# Reviewing a helical minibinder against a hydrogenase electron-transfer subunit

The surface covered by this binder had an aromatic patch on one side, with a phenylalanine, tyrosines and a histidine. Beside it ran an arginine-bearing strand and a small, largely nonpolar loop, and beyond those lay an acidic edge. The target was the electron-transfer subunit of a putative bacterial [Fe] hydrogenase, possibly just one domain of it. The binder was a 63-residue design with three helices.

Target sequence: MCTSCTSCVKFKDLEEFIKKQDNKEAALIAVLHKAQELYGYLSEEVQDFVARKLEVPKSKVYGVVSFYSYFTTEPKGKYVISVCTGTACFVRGANDVLSEFKEKLGIKEGETTEDGLFTLDVLRCVGACSIAPVVLVNDEVYGYFNKSQVKTVLDEFKERK

Starting binder: GEEERRLLREMYNYYRREAKKVDSKFIRRLLRRAERMIKKGEDVEDIKSLFHVIMVMIRRKKQ

All structures and outcomes here were computed, so each ranking reflects a model's prediction of binding and no measurement. Every mutant was built from the best design at that point, called the parent, and compared with it. Edits always refer to the binder.

## The aromatic patch and the acidic edge

The first mutant combined Y15H and V56T. In helix 1, Y15 had hydrogen-bonded to and rested against target H33 and Y68, while V56 in helix 3 had touched target L136 and D139. The mutant ranked level with the parent, which was kept. H15 held its bond to target Y68 but lost H33, and T56 kept the valine's neighbours. Both edits preserved some of the original character, a polar ring in one case and a small branched shape in the other, which may explain the tolerance.

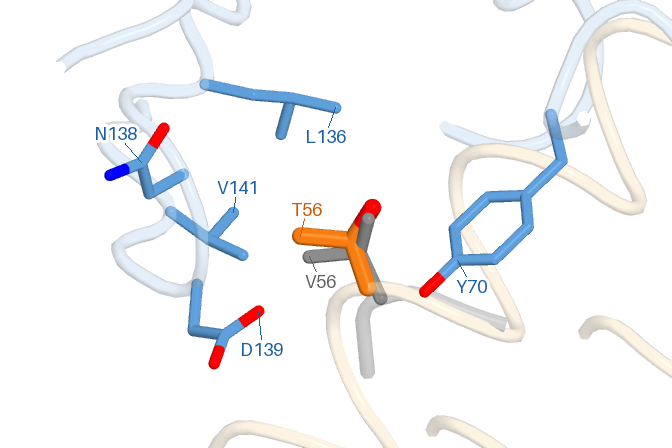
V56T beside target L136, D139 and V141, with the old side chain in gray, the new one in orange and target residues in blue. Here and below, any dashes link polar atoms that lie close in one sampled model; only those that persist from model to model count as bonds in the text.

Y15F came next, with R59Q. It removed the tyrosine's hydrogen-bonding hydroxyl, while the second edit replaced a helix 3 arginine that had formed a salt bridge with target D139. This pair ranked far lower. F15 touched target Y68 without bonding to it, and Q59 turned to hydrogen-bond with target H33. Losing the charge pair at the acidic edge was a plausible cause, although the lost bonds at position 15 could have contributed.

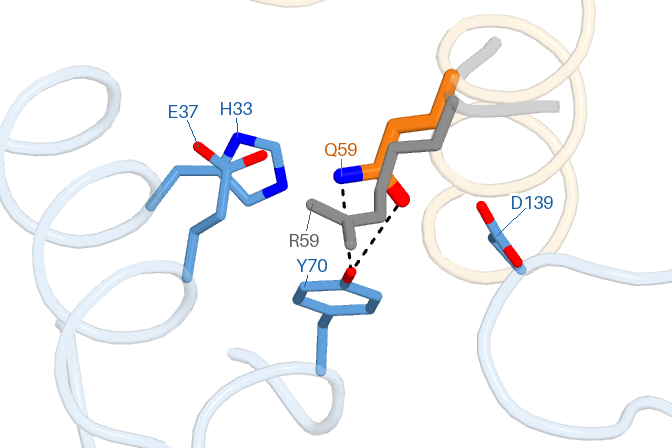
R59Q among target H33, E37, Y70 and D139.

L7F and M55I exchanged one hydrophobic side chain for another at each site. L7 had lain against target V64 and F67, and M55 against target H33 and Y70. The ranking was essentially unchanged, and neither edit was retained. Both replacements met the same target residues as before, suggesting that these sites could accept more than one nonpolar shape.

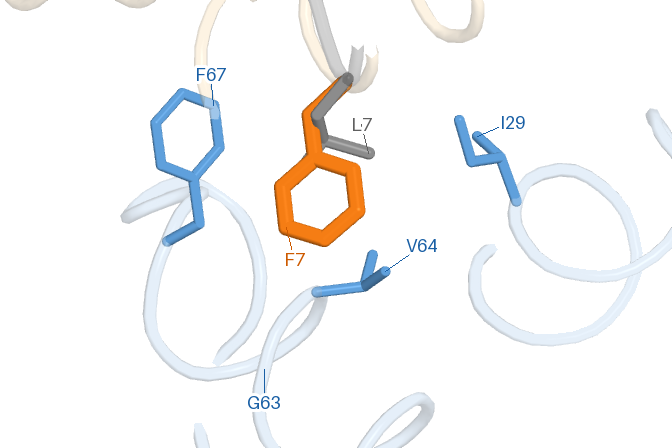
L7F with target I29, V64 and F67.

## The arginine strand and neighbouring contacts

D46R and S49W altered the start of helix 3. D46 had made a salt bridge with target R124 and touched target C125, while S49 had sat against R124 and hydrogen-bonded to its backbone. The mutant was expected to be a much weaker binder. The model could not place it reliably, so its contacts were unknown. An arginine facing another arginine might have been repelled, and a tryptophan might not have fitted where a serine approached the backbone so closely.

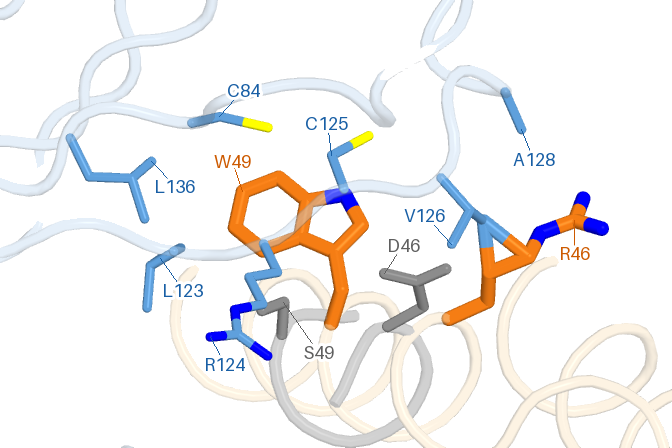
S49W and D46R with target L123, R124, C125 and V126.

Another mutant put methionine at two positions, through F26M and R59M. F26 in helix 2 had only grazed target A128, whereas R59 had been paired with target D139. It ranked below the parent. M26 found no lasting partner, and M59 merely brushed target Y70 and D139. Both mutants that removed the positive charge at position 59 had now fallen, pointing toward the salt bridge, though each carried a second edit.

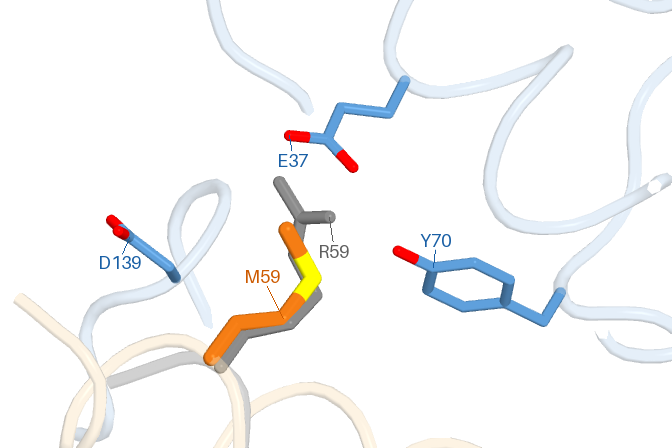
R59M with target E37, Y70 and D139.

D46S was then tried with M57V. The aspartate had been bridging to target R124, and M57 had made marginal contact with target V141. Predicted binding stayed about the same, so the parent stood. S46 only skimmed target R124 and C125, and V57 remained at the fringe of V141. The salt bridge from position 46 appeared dispensable, perhaps because binder D43 also paired with that arginine.

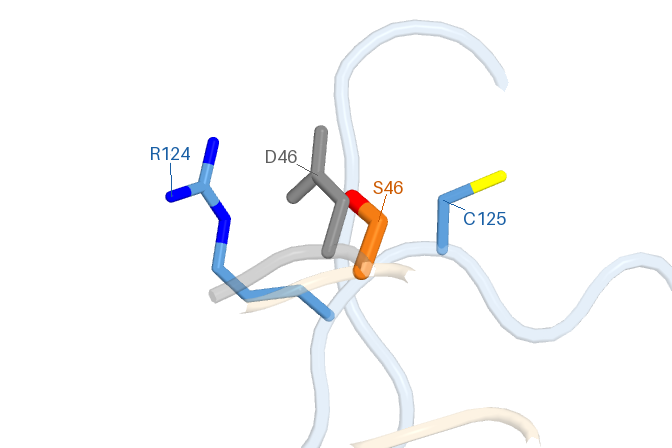
D46S with target R124 and C125.

R33S and D46N removed a charge apiece. Binder R33 in helix 2 had leaned on target G127, and D46 again started from its pairing with target R124. Here too the ranking held steady and the parent was kept. S33 had no stable contact, while N46 lightly touched target R124, C125 and V126. A second neutral replacement at position 46 had been tolerated, suggesting that the earlier trouble with D46R and S49W came from the reversed charge or the tryptophan.

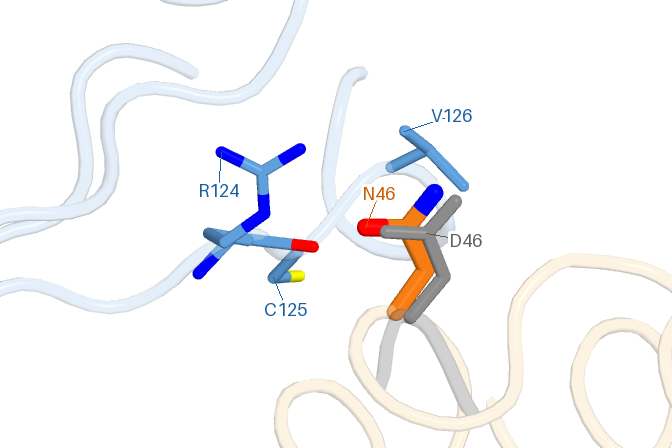
D46N with target R124, C125 and V126.

## Helix 1 and the middle of helix 3

Y14H was paired with R33E. Binder Y14 had covered target I29, A30 and H33, and binder R33 had rested on target G127. The model expected a weaker binder. H14 kept the tyrosine's neighbours, E33 had no consistent partner, and elsewhere binder R6 came near the like-charged target K60. Since serine had been tolerated at position 33, losing the arginine's contact was an unlikely explanation by itself. The new negative charge or the smaller, more polar ring at position 14 may have mattered more.

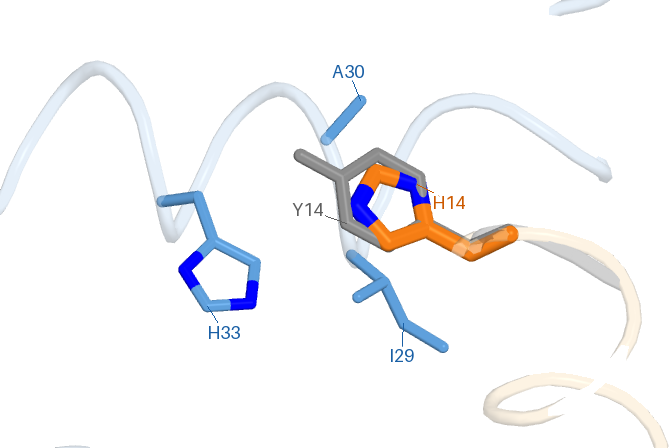
Y14H with target I29, A30 and H33.

M11W and L50W introduced two tryptophans. M11 had nestled among target I29, F67 and Y68, and L50 had lain against target V126. The result ranked far below the parent, with no trustworthy bound arrangement to inspect. Large, rigid rings may have crowded sites previously filled by more adaptable side chains, but either edit could have been responsible.

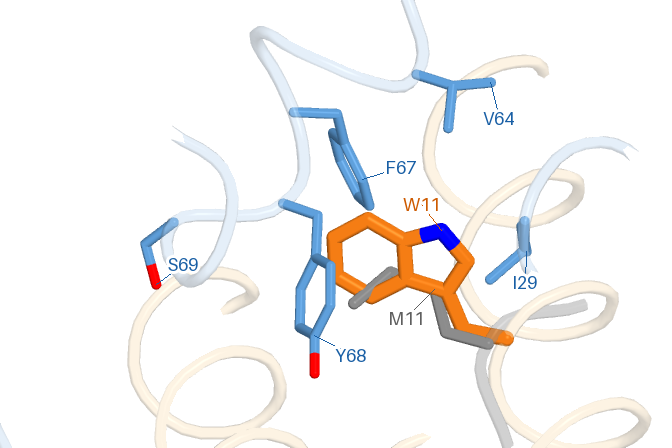
M11W among target I29, V64, F67 and Y68.

L8V and S49Y followed, changing a leucine that had touched target F67 and the serine bonded to the backbone of target R124. A much weaker binder was predicted, and its position on the target was again uncertain. Both mutants with a large aromatic at position 49 had fared this way, consistent with little room against the strand. The shorter valine at position 8 could not be excluded as a cause.

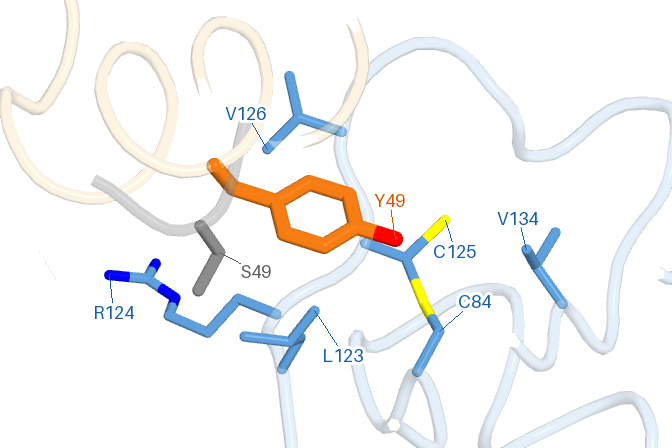
S49Y with target L123, R124, C125 and V126.

Y14S and L50Y removed one ring and added another. Y14 had spanned target I29, A30 and H33, while L50 had met target V126. This mutant ranked lower. S14 reached only I29. Y50 kept V126 and hydrogen-bonded to the backbone of target G127, which binder R33 no longer touched. That bond and new backbone bonds elsewhere were not enough to hold the ranking. Together with the histidine mutant, this suggested that position 14 benefited from tyrosine's broad surface.

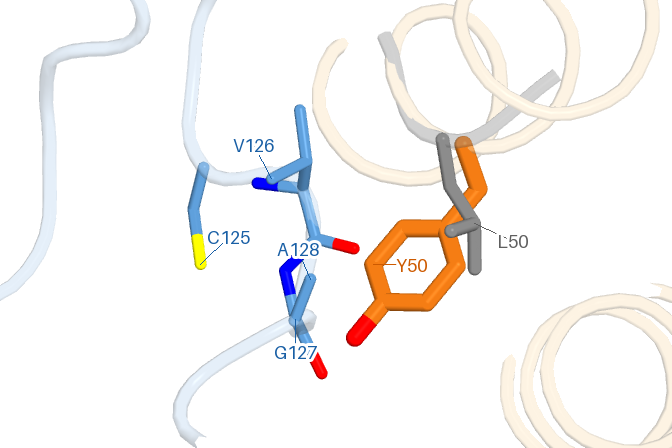
L50Y with target C125, V126, G127 and A128.

## The target's tyrosines and the adjoining loop

F51L and M55Y changed residues one turn apart in helix 3. F51 had contacted target Y68, and M55 had lain against target H33 and Y70. The mutant ranked higher and became the parent. L51 had no persistent target contact, while Y55 kept the methionine's partners. Helix 1 contacts also shifted: binder M11 exchanged target F67 for H33 and F71, Y15 let go of target Y68, and the L7 backbone bonded to Y68. A flat ring may have suited target H33 and Y70 better than methionine or isoleucine, and the smaller L51 may have made room, but the edits were not tested separately.

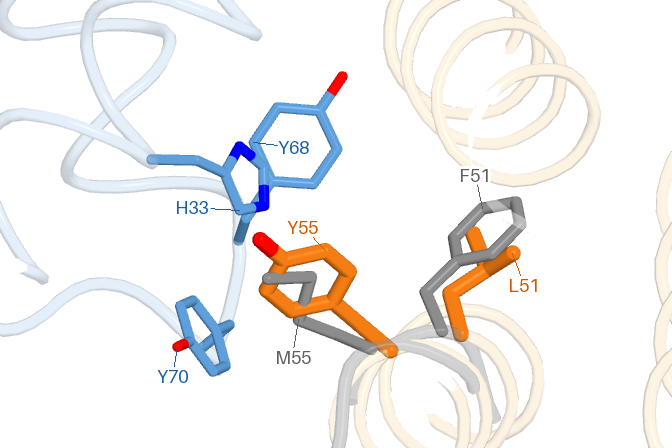
M55Y and F51L with target H33, Y68 and Y70.

On that parent, L30F was combined with V56T. Binder L30 had just reached target G127 and A128, and V56 had sat against target L136 and D139. This design was expected to be a stronger binder, and both edits were carried forward. F30 settled against target A128 and I131, T56 added target V141, and binder R60 gained contact with target E140. Because V56T had appeared earlier in a mutant with no gain, better coverage of the nonpolar loop by phenylalanine seemed the likelier cause, although the backgrounds differed.

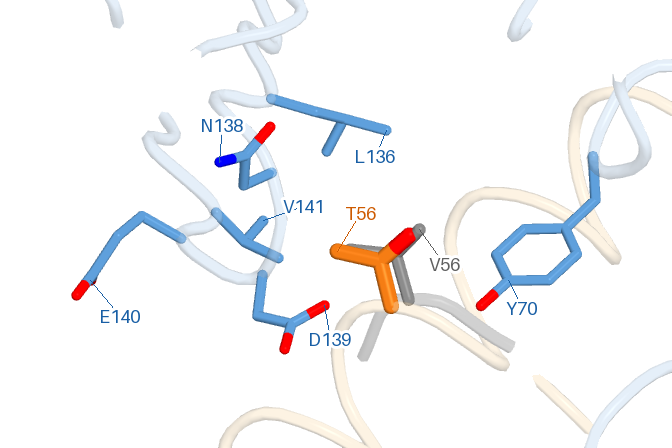
V56T with target L136, D139, E140 and V141.

## The rim and the aromatic contacts

E10D shortened a helix 1 glutamate that had touched target I29, and S24G changed a loop serine with no regular target contact. The two ranked about even with the parent and were not adopted. D10 scarcely reached I29, and G24 stayed clear of the target. Both positions seemed peripheral enough to absorb these modest changes.

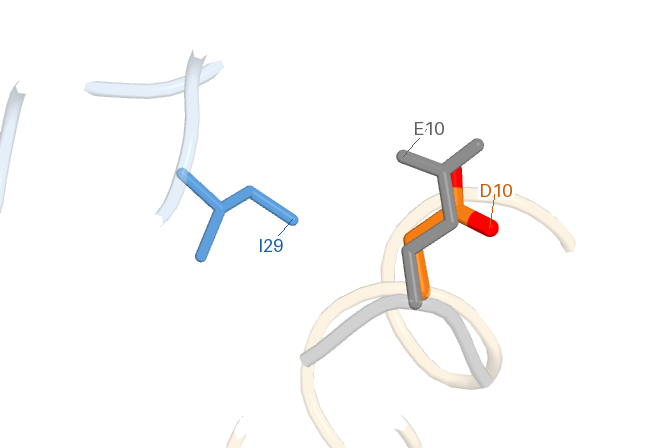
E10D beside target I29.

E10F and K48I replaced charged residues with hydrophobic ones. E10 had lain beside target I29, while K48 had rested on target F67 and hydrogen-bonded to its backbone. The ranking dropped sharply. F10 touched target A26 and I29, and I48 touched target F67, Y68 and S69, but the backbone bond was gone. Isoleucine could not replace lysine's amino group as a donor, which may have outweighed the wider packing. The bulk of F10 was another possible cause.

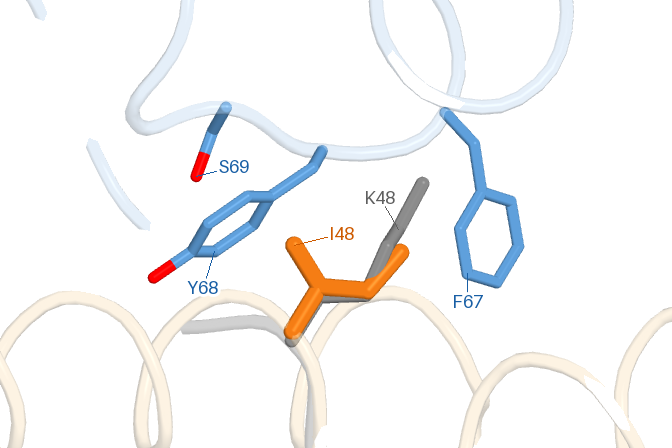
K48I with target F67, Y68 and S69.

F30L and Y55M restored two starting residues. Binder F30 had covered target A128 and I131, and Y55 had met target H33 and Y70. The mutant was predicted to bind more weakly, so the parent was retained. L30 only grazed target G127, M55 kept the same neighbours, and binder R33 lost a bond to the G127 backbone. This supported the two aromatics as a pair without dividing the credit between them.

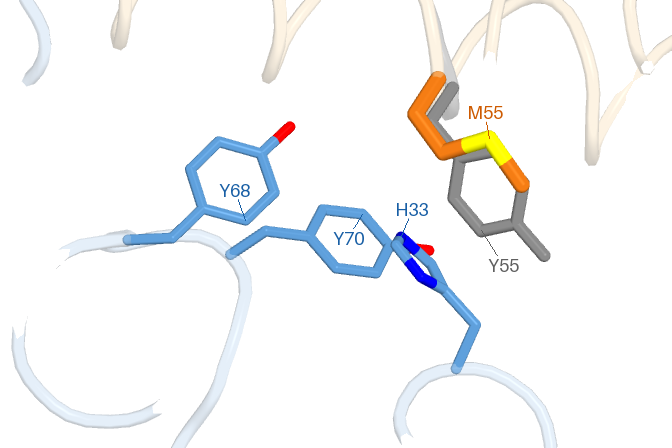
Y55M with target H33, Y68 and Y70.

## The resulting design

The best design carried L30F, F51L, M55Y and V56T. It ranked far higher than the starting binder, and its interface was predicted with confidence.

Final binder: GEEERRLLREMYNYYRREAKKVDSKFIRRFLRRAERMIKKGEDVEDIKSLLHVIYTMIRRKKQ

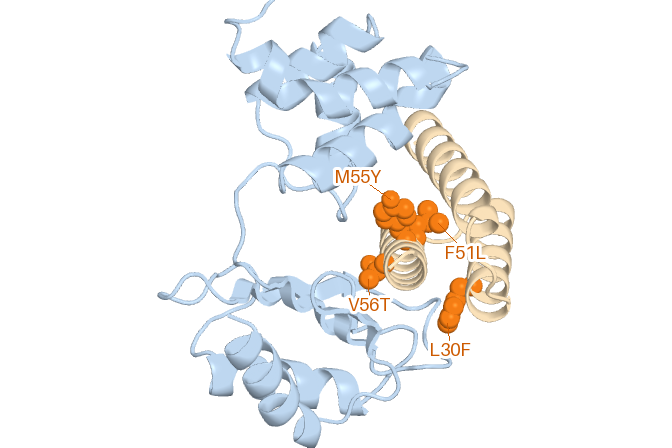
The final complex, with the target in pale blue, the binder in pale orange and side chains that differ from the start as orange spheres.

## What the predictions favored

The predictions favored a broad nonpolar face over the target's aromatic patch: binder L7 and L8 on target F67, M11 against target I29 and Y68, and Y14 across target I29, A30 and H33. They also favored an aromatic at binder position 30 over target A128 and I131, together with tyrosine at 55 against target H33 and Y70. Leucine at 51 and threonine at 56 accompanied those gains.

The preferred polar anchors were binder K48, bonded to the backbone of target F67, a small S49, bonded to the backbone of target R124, and a positive R59, facing target D139 and E37. Position 15 accepted either polar ring, tyrosine or histidine, and position 46 tolerated small neutral residues.

The predictions argued against large aromatics at 49, smaller residues at 14, and removing the charge at 48 or 59. Tryptophans at 11 and 50, and charge reversals at 33 or 46, also appeared only in lower-ranking mutants. Since edits always came in pairs, each of these cautions remained an inference about the individual position.